Designing a minibinder for an IclR family regulator

A glycine, the one residue with no side chain, sits in a helix at this binding site, leaving room beside a threonine and a leucine. The site also takes in exposed strands and a long, alanine-rich helix. It belongs to an IclR family transcriptional regulator from Actinomycetes.

Target sequence: MPSRLGGRWPMHATGTGLVLLAHSAQEFQEEVLASKLRRYTANTLTDPDALRHFLAGVRKSGVAIVEGQLTLGAMAVAVPIRGPHNRVVAAVGITVPSGSTSPHSLVPALAAASRSISRALGAPSAEGGTARPPLRWRARAGLATRPSGPR

Starting binder, 67 residues: MVRISIFDLDTGEELEAEAPGPNSQLSLEWRGIRVSFVIRKDDDKITAELIFLDDDDVERLTVTIDL

Predicted complex (target, then binder):
């Protein structure tokens, strides 16, 4: 599948974009909020205060659920992927037709997938725990135990 | 239409795979990991699977969705 191209990522209008924006540096968030937020559909969240509130909710809940914000008739759920020091390094999302399923039905599977990917990348326990991932996971993913070399 | 995506913060790239509807398997390869969702509507289930492309265990997750 091709990567998104075109010089503008609709971060405010996609589930994965909103997850990454919510976990980005505050100055970057404010830069995006102060920009002209493109309206792709009648559902696109373009008010800076409403978007700020939404991003805070994403940070609190760990999930972004979006309905028709880039494309009418599409619903998406997205969650962060974390690496060492519990830093967000990516987001993973699934998009389905609106009304085909409840977004809350997709969250457990997506959250579990994200936790497993994050542990393989060297993240600590997903929630409140101090348990580190099993050594086999870290070695298999090649994160914490791989020899680092210049590339 | 069903789509999975990974947006990589370090590279700025978004990887996507899509299929026309339910009863689909969608896969992305990202950072040496194959991330797969097996979406089947039989018995009102959607099954999500995460498959590491190493030589070890496969992690599989099942989520039931009422349709």
């Amino acid at each position: 599948m091709p990567s998104r191209l075109g010089g503008r990522w609709p971060m405010h209008a996609t589930g994965t974009g909103l997850v990454l924006l919510a976990h980005s540096a505050q100055e970057f968030q404010e830069e995006v909020l102060a920009s002209k937020l493109r309206r792709y559909t009648a559902n696109t969240l373009t008010d800076p205060d409403a978007l700020r509130h939404f991003l805070a909710g994403v940070r609190k809940s760990g999930v972004a659920i979006v309905e028709g914000q880039l494309t009418l008739g599409a619903m998406a759920v997205a969650v962060p992927i974390r690496g060492p020091h519990n830093r967000v390094v990516a987001a993973v999302g699934i998009t389905v037709p609106s009304g085909s399923t409840s977004p809350h039905s997709l969250v457990p599977a997506l959250a579990a997938a994200s936790r497993s990917i994050s542990r393989a990348l060297g993240a600590p326990s997903a929630e409140g725990g101090t348990a580190r991932p099993p050594l086999r996971w870290r070695a298999r993913a090649g994160l914490a135990t791989r020899p680092s070399g210049p590339r | 239409m069903v789509r999975i995506s990974i947006f990589d913060l370090d590279t700025g790239e978004e990887l996507e795979a899509e299929a026309p509807g339910p009863n689909s398997q969608l896969s992305l390869e990202w950072r040496g990991i194959r991330v797969s969702f097996v979406i089947r509507k039989d018995d009102d289930k959607i099954t999500a699977e995460l498959i590491f492309l190493d030589d070890d265990d496969v992690e599989r997750l099942t989520v039931t969705i009422d349709l």

All structures and outcomes here are computed predictions, plausible but untested by experiment.

The binder's first strand pairs with the target, backbone to backbone, from Val89 to Thr95. Binder Phe7 lies against target Thr16, Gly17 and Leu20, while binder Trp30, Val35, Phe37, Leu50 and Phe52 cover the long helix between target Leu110 and Leu121. Each trial mutates the current lead, initially this starting binder.

Trial 1. Does D10E/E14F/P22F raise predicted binding? Result: It doesn't; binding is flat. Binder Phe14 trades a hydrogen bond to target Thr16 for contact with Trp9. In the binder's loops, Phe22 reaches target Val96, Ser100 and Thr101, and Glu10 settles against target Val89. The binder shifts and loses contacts elsewhere, which may cancel these gains.

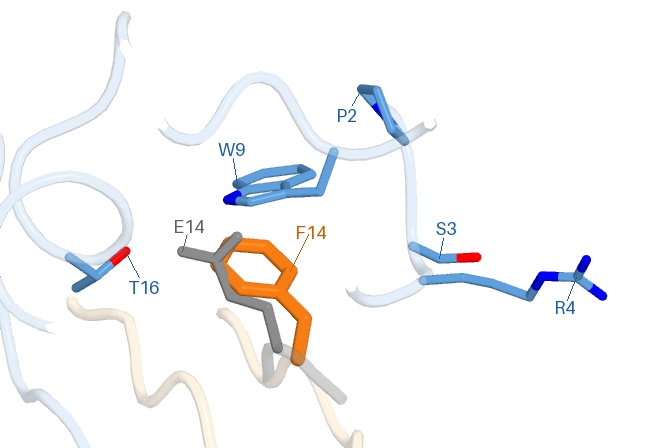
E14F near target Trp9 and Thr16, with the old side chain gray, the new one orange and target residues blue. The close-ups each come from a single predicted structure, whose polar contacts are dashed; a bond that most other predictions lack is treated as absent in the text.

Trial 2. Would I6A/R31H/E59R make the modelled binding worse or better? Result: Far worse. No reliable bound arrangement emerges, so the new contacts are unknown. Binder Ile6 rested on target Val92 within the strand pairing, while Arg31 and Glu59 only brushed the target. Trimming Ile6 to alanine plausibly removes hydrophobic support, though it is not tested alone.

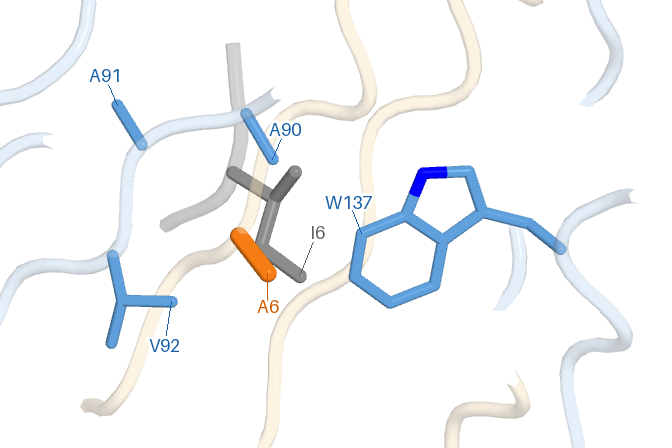
I6A with target Ala90, Ala91, Val92 and Trp137.

Trial 3. Is the V2Y/W30L/L61F variant expected to bind worse? Result: No, about equally. The binder's smaller Leu30 keeps target Ile81 and Leu121 but lets go of Ala90 and Ile117. Meanwhile, binder Tyr2 extends to target Pro97 and binder Phe61 meets target Ser116, perhaps compensating.

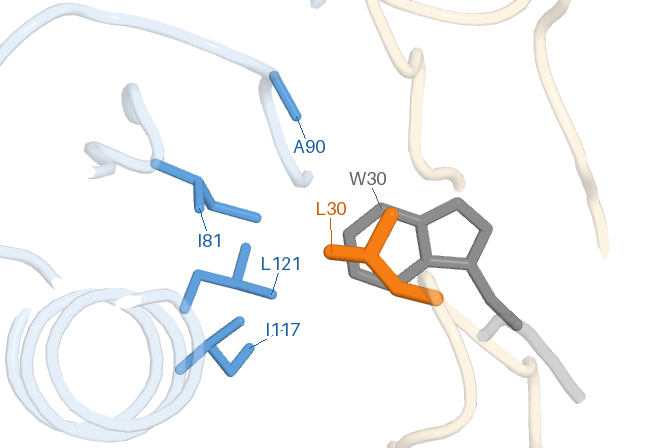
W30L with target Ile81, Ala90, Ile117 and Leu121.

Trial 4. Any predicted binding penalty from F7W/E14F/L61H? Result: None, and no bonus either. Binder Trp7 keeps the phenylalanine's contacts and adds target Trp9 and Met11, so there seems to be room for a larger ring. Binder Phe14 again swaps Thr16 for Trp9 on the target, and His61 finds no lasting partner.

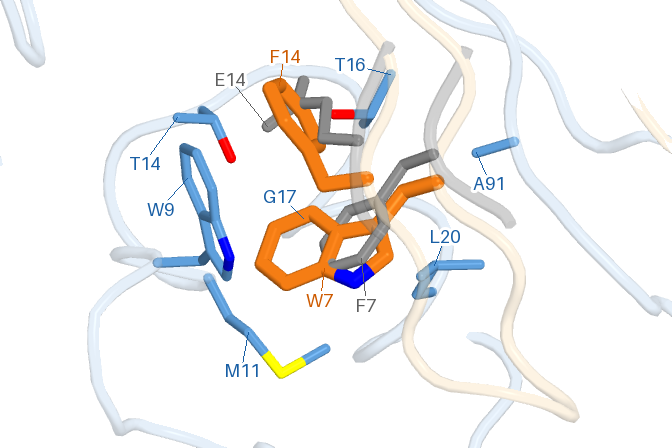
F7W and E14F with target Trp9, Met11, Thr16, Gly17 and Leu20.

Trial 5. Does I6A/I46L/L61M strengthen binding in the model? Result: It doesn't; it weakens it sharply. Binder Met61 gains target Ala112 and Ser116, and Leu46 stays clear of the target, but Ala6 only grazes target Ala91 and Val92. Binder Phe7 and Glu14 also slip off target Thr16. I6A is common to both large drops so far, suggesting that the paired strand needs hydrophobic bulk here.

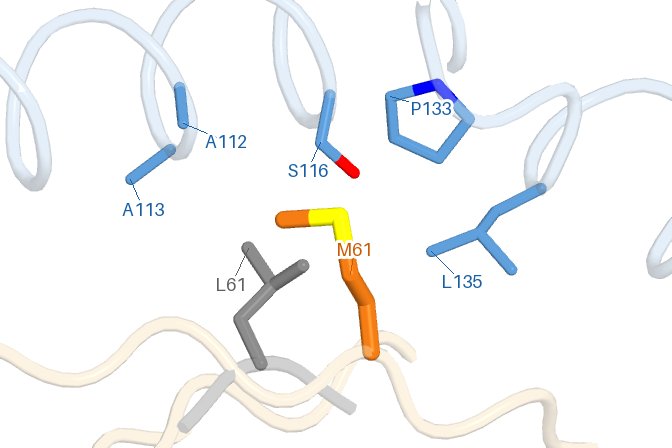
L61M near target Ala112, Ala113 and Ser116, with the old binder laid onto the new pose.

Trial 6. Hypothetically, would I4Y/F37H leave binding worse or better? Result: Much worse, the model predicts. Binder Phe37 touched target Ile94, Leu110 and Ala113; histidine holds none of them. Binder Tyr4 gains target Ile94, but Phe7 and Glu14 lose their hold around target Thr16. A polar ring may suit this greasy patch poorly, or the tyrosine may crowd the strand pairing.

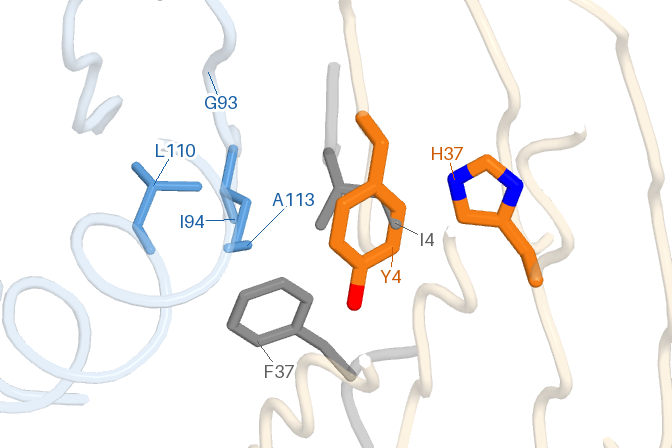
I4Y and F37H with target Gly93, Ile94, Leu110 and Ala113.

Trial 7. Is D10S/E16M/D57E predicted to bind worse? Result: No, about the same. Binder positions 16 and 57 have no lasting target contact before or after, and Ser10 skims target Val89 as the aspartate did. These peripheral charges appear to matter little.

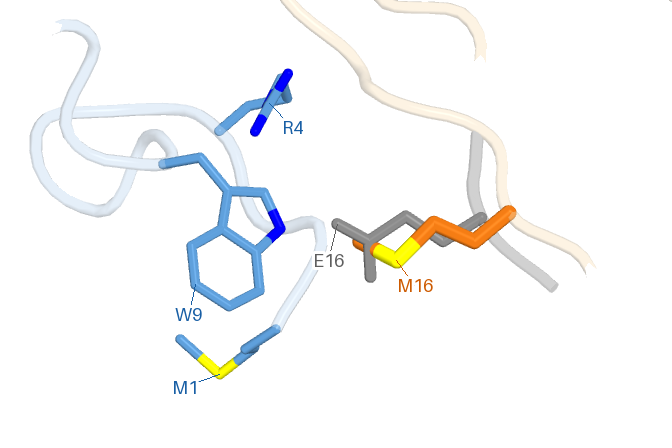
E16M with target Met1, Arg4 and Trp9.

Trial 8. Does G12L/E14D/E59Y carry a computed binding penalty? Result: Yes, a large one. The binder's shorter Asp14 hydrogen-bonds to target Trp9 instead of Thr16, and Phe7 leaves target Thr16 and Gly17. Binder Leu12 just brushes target Arg4, while Tyr59 makes no lasting contact. Earlier variants tolerate similar losses, so the contacts don't explain the drop; replacing a flexible glycine might strain the binder.

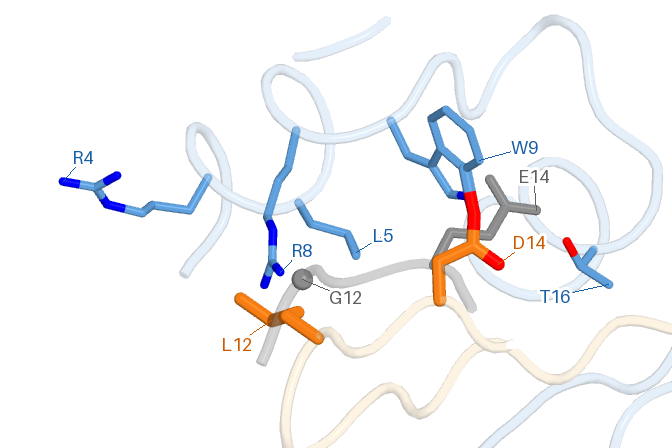
E14D and G12L with target Arg4, Leu5, Arg8, Trp9 and Thr16.

Trial 9. Does P22F/I33M/L67A raise predicted binding? Result: It does, and this becomes the current lead. Binder Phe22 covers target Val96 and Ser100, which proline did not reach. The flexible Met33 meets target Leu121, where isoleucine only skimmed the helix, and the terminal Ala67 touches target Ser105. Wider coverage probably helps, but no mutation earns sole credit, and P22F also appears in the flat trial 1.

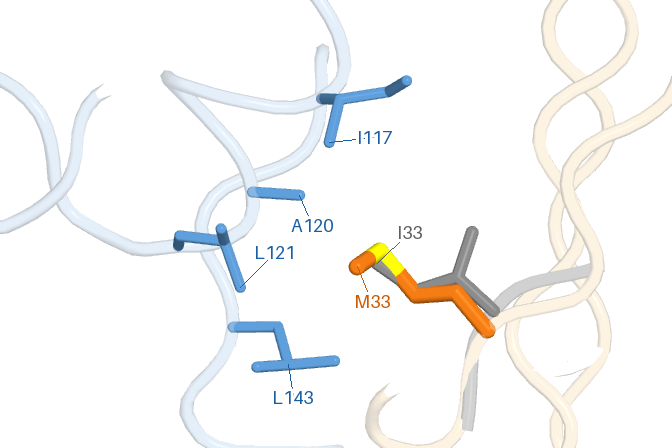
I33M with target Ile117, Ala120 and Leu121.

Trial 10. Would F52H/E59D make the new lead a worse or better binder? Result: Neither, by prediction. Binder His52 gives up target Ala120, and Asp59 loses faint contacts with target Arg146 and Arg151. The binder moves so that its Leu53 meets target Ser116 and Ile117, possibly making up the difference.

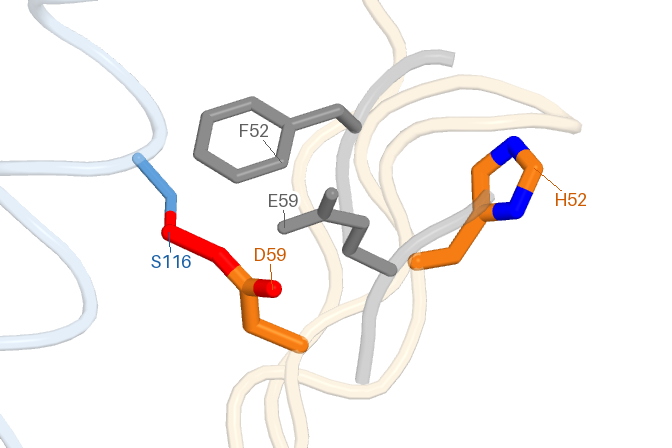
E59D and F52H with target Ser116, the old binder laid onto the new pose.

Trial 11. Is the E14L/M33L variant expected to bind worse? Result: No, about equally. Binder Leu14 exchanges the hydrogen bond to target Thr16 for contact with Trp9, as phenylalanine did. Binder Leu33 only grazes target Ile117 and Leu121, so methionine's closer fit seems dispensable in this combination.

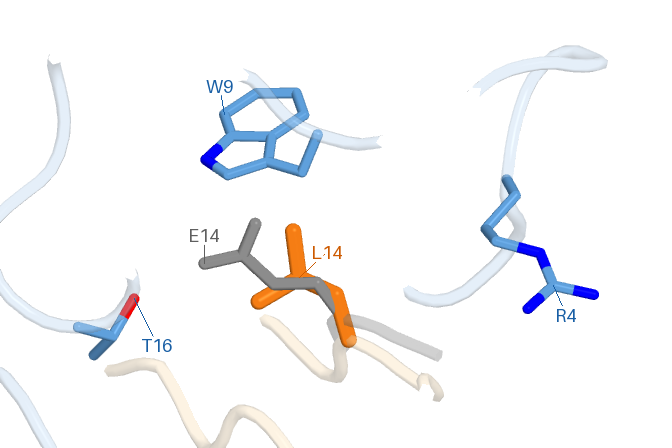
E14L with target Arg4, Trp9 and Thr16.

Trial 12. Any modelled penalty from D10E/V35I/I65L? Result: None, and no gain either. These conservative swaps keep their partners: binder Ile35 stays on target Ile117, Leu65 stays on target Pro108 and Ala109, and Glu10 remains at the fringe of target Val89.

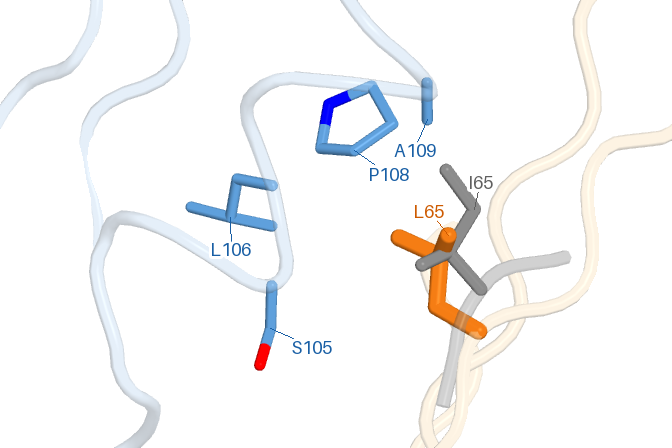
I65L with target Ser105, Leu106, Pro108 and Ala109, the old binder laid onto the new pose.

Trial 13. Does F7W/F37A/F52N improve computed binding? Result: It doesn't; binding holds level. Binder Ala37 and Asn52 abandon their target contacts, while Trp7 adds target Trp9 and Met11, and binder Ile4 meets target Val92. Those gains may compensate. Since Phe37 can be spared here, its absence alone is unlikely to explain trial 6.

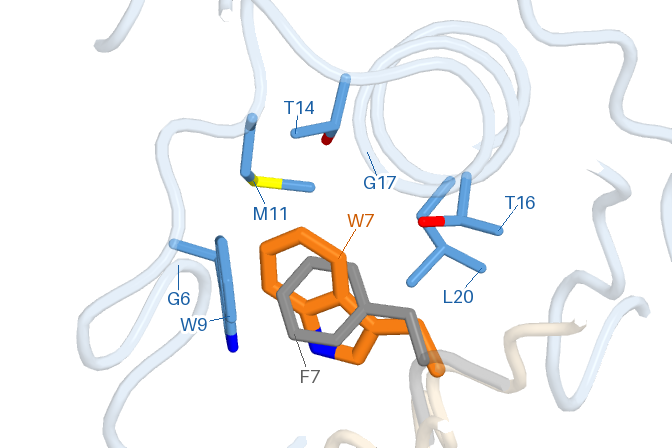
F7W with target Trp9, Met11, Thr16, Gly17 and Leu20.

Trial 14. Would V35I/L61F/V63F make predicted binding worse or better? Result: Far better, making this the current lead. Binder Phe63 spreads over target Pro108, Ala109 and Ala112, where valine hardly reached the helix. Binder Phe61 adds target Ala112 to Ser116, and Ile35 keeps target Ile117. Small helix side chains probably leave a shallow surface that broad rings cover well. V35I and L61F each appeared in flat trials, which points to V63F or the combination without isolating either.

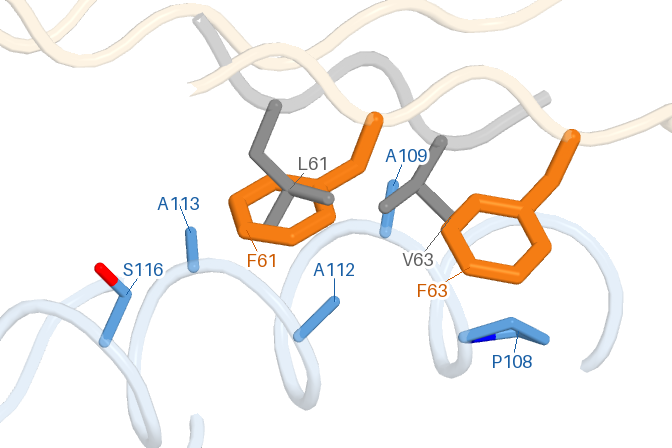
L61F and V63F with target Pro108, Ala109, Ala112, Ala113 and Ser116, the old binder laid onto the new pose.

Trial 15. Is L9F/L15M/E16K predicted to bind worse? Result: Yes, far worse. Binder Phe9 keeps its backbone bond to target Val89 and adds neighbors including Val19, Leu20 and Ala91; Met15 and Lys16 stay off the target. But the binder moves, and its Phe37 and Ile46 leave target Ala109. The larger ring may wedge the interface out of position, although the other mutations could contribute.

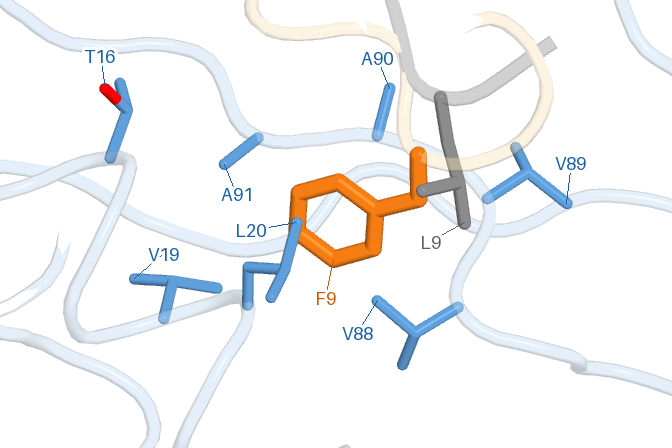
L9F with target Val19, Leu20, Val88, Val89, Ala90 and Ala91.

Trial 16. Is there an expected binding penalty from E14F/F52N? Result: None, nor a bonus. Binder Phe14 again moves from target Thr16 to Trp9, and Asn52 releases target Ala120 and Leu135. Both positions appear forgiving, even though binder Phe7 also loses target Thr16 and Gly17.

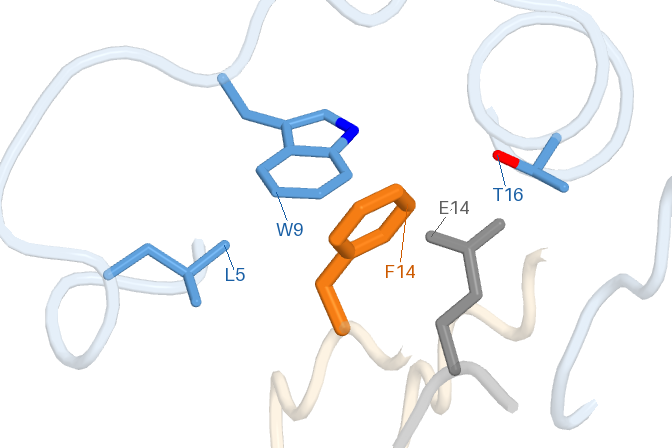
E14F with target Leu5, Trp9 and Thr16.

Trial 17. Does D10E/L50I raise predicted binding? Result: It does, and both mutations are kept. Binder Ile50 retains target Ala113 and Ile117 but drops Ser116, while Glu10 still only skims target Val89. The contacts don't explain the gain. Isoleucine's branched side chain favors strands and might steady the binder, but L50I is never tested alone.

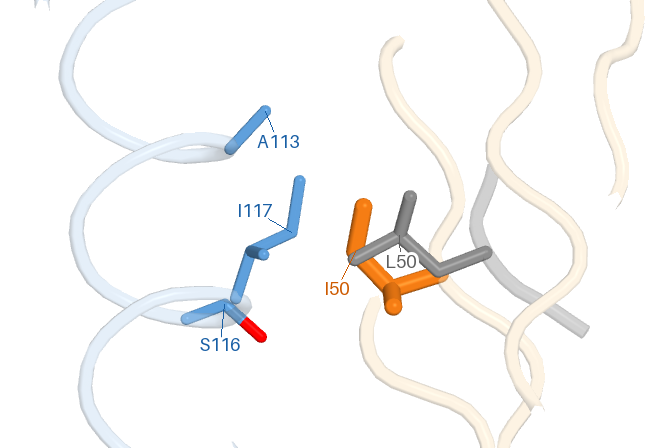
L50I with target Ala113, Ser116 and Ile117.

The best design carries D10E/P22F/I33M/V35I/L50I/L61F/V63F/L67A. It is predicted to bind far better than the start, with a confidently modelled interface.

Final sequence: MVRISIFDLETGEELEAEAPGFNSQLSLEWRGMRISFVIRKDDDKITAEIIFLDDDDVERFTFTIDA

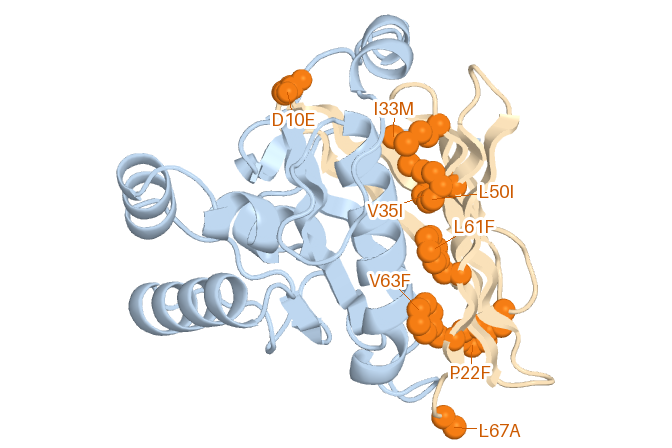
The final complex, with the target pale blue, the binder pale orange and side chains that differ from the start as orange spheres.

What does this target want? The predictions favor a binder strand whose positions 3, 5, 7 and 9 pair with the target's backbone, with isoleucine at 6 against target Val92, an aromatic ring at 7 over target Gly17, and leucine at 9.

They also favor hydrophobic cover along the target's long helix: phenylalanines at binder positions 61 and 63 over target Pro108, Ala109, Ala112 and Ser116, and nonpolar side chains at 30, 33, 35 and 50 around target Ala113, Ile117 and Leu121. In the best design, binder Phe22 extends the interface to target Val96, and Glu59 forms a salt bridge with target Arg119. Binder positions 10 and 52 accept varied side chains, and 14 takes glutamate, leucine or phenylalanine.

The predictions argue against alanine at binder position 6 and, less firmly, phenylalanine at 9 and the I4Y/F37H and G12L/E14D/E59Y combinations. All were tested in groups, so blame on any single mutation remains an inference.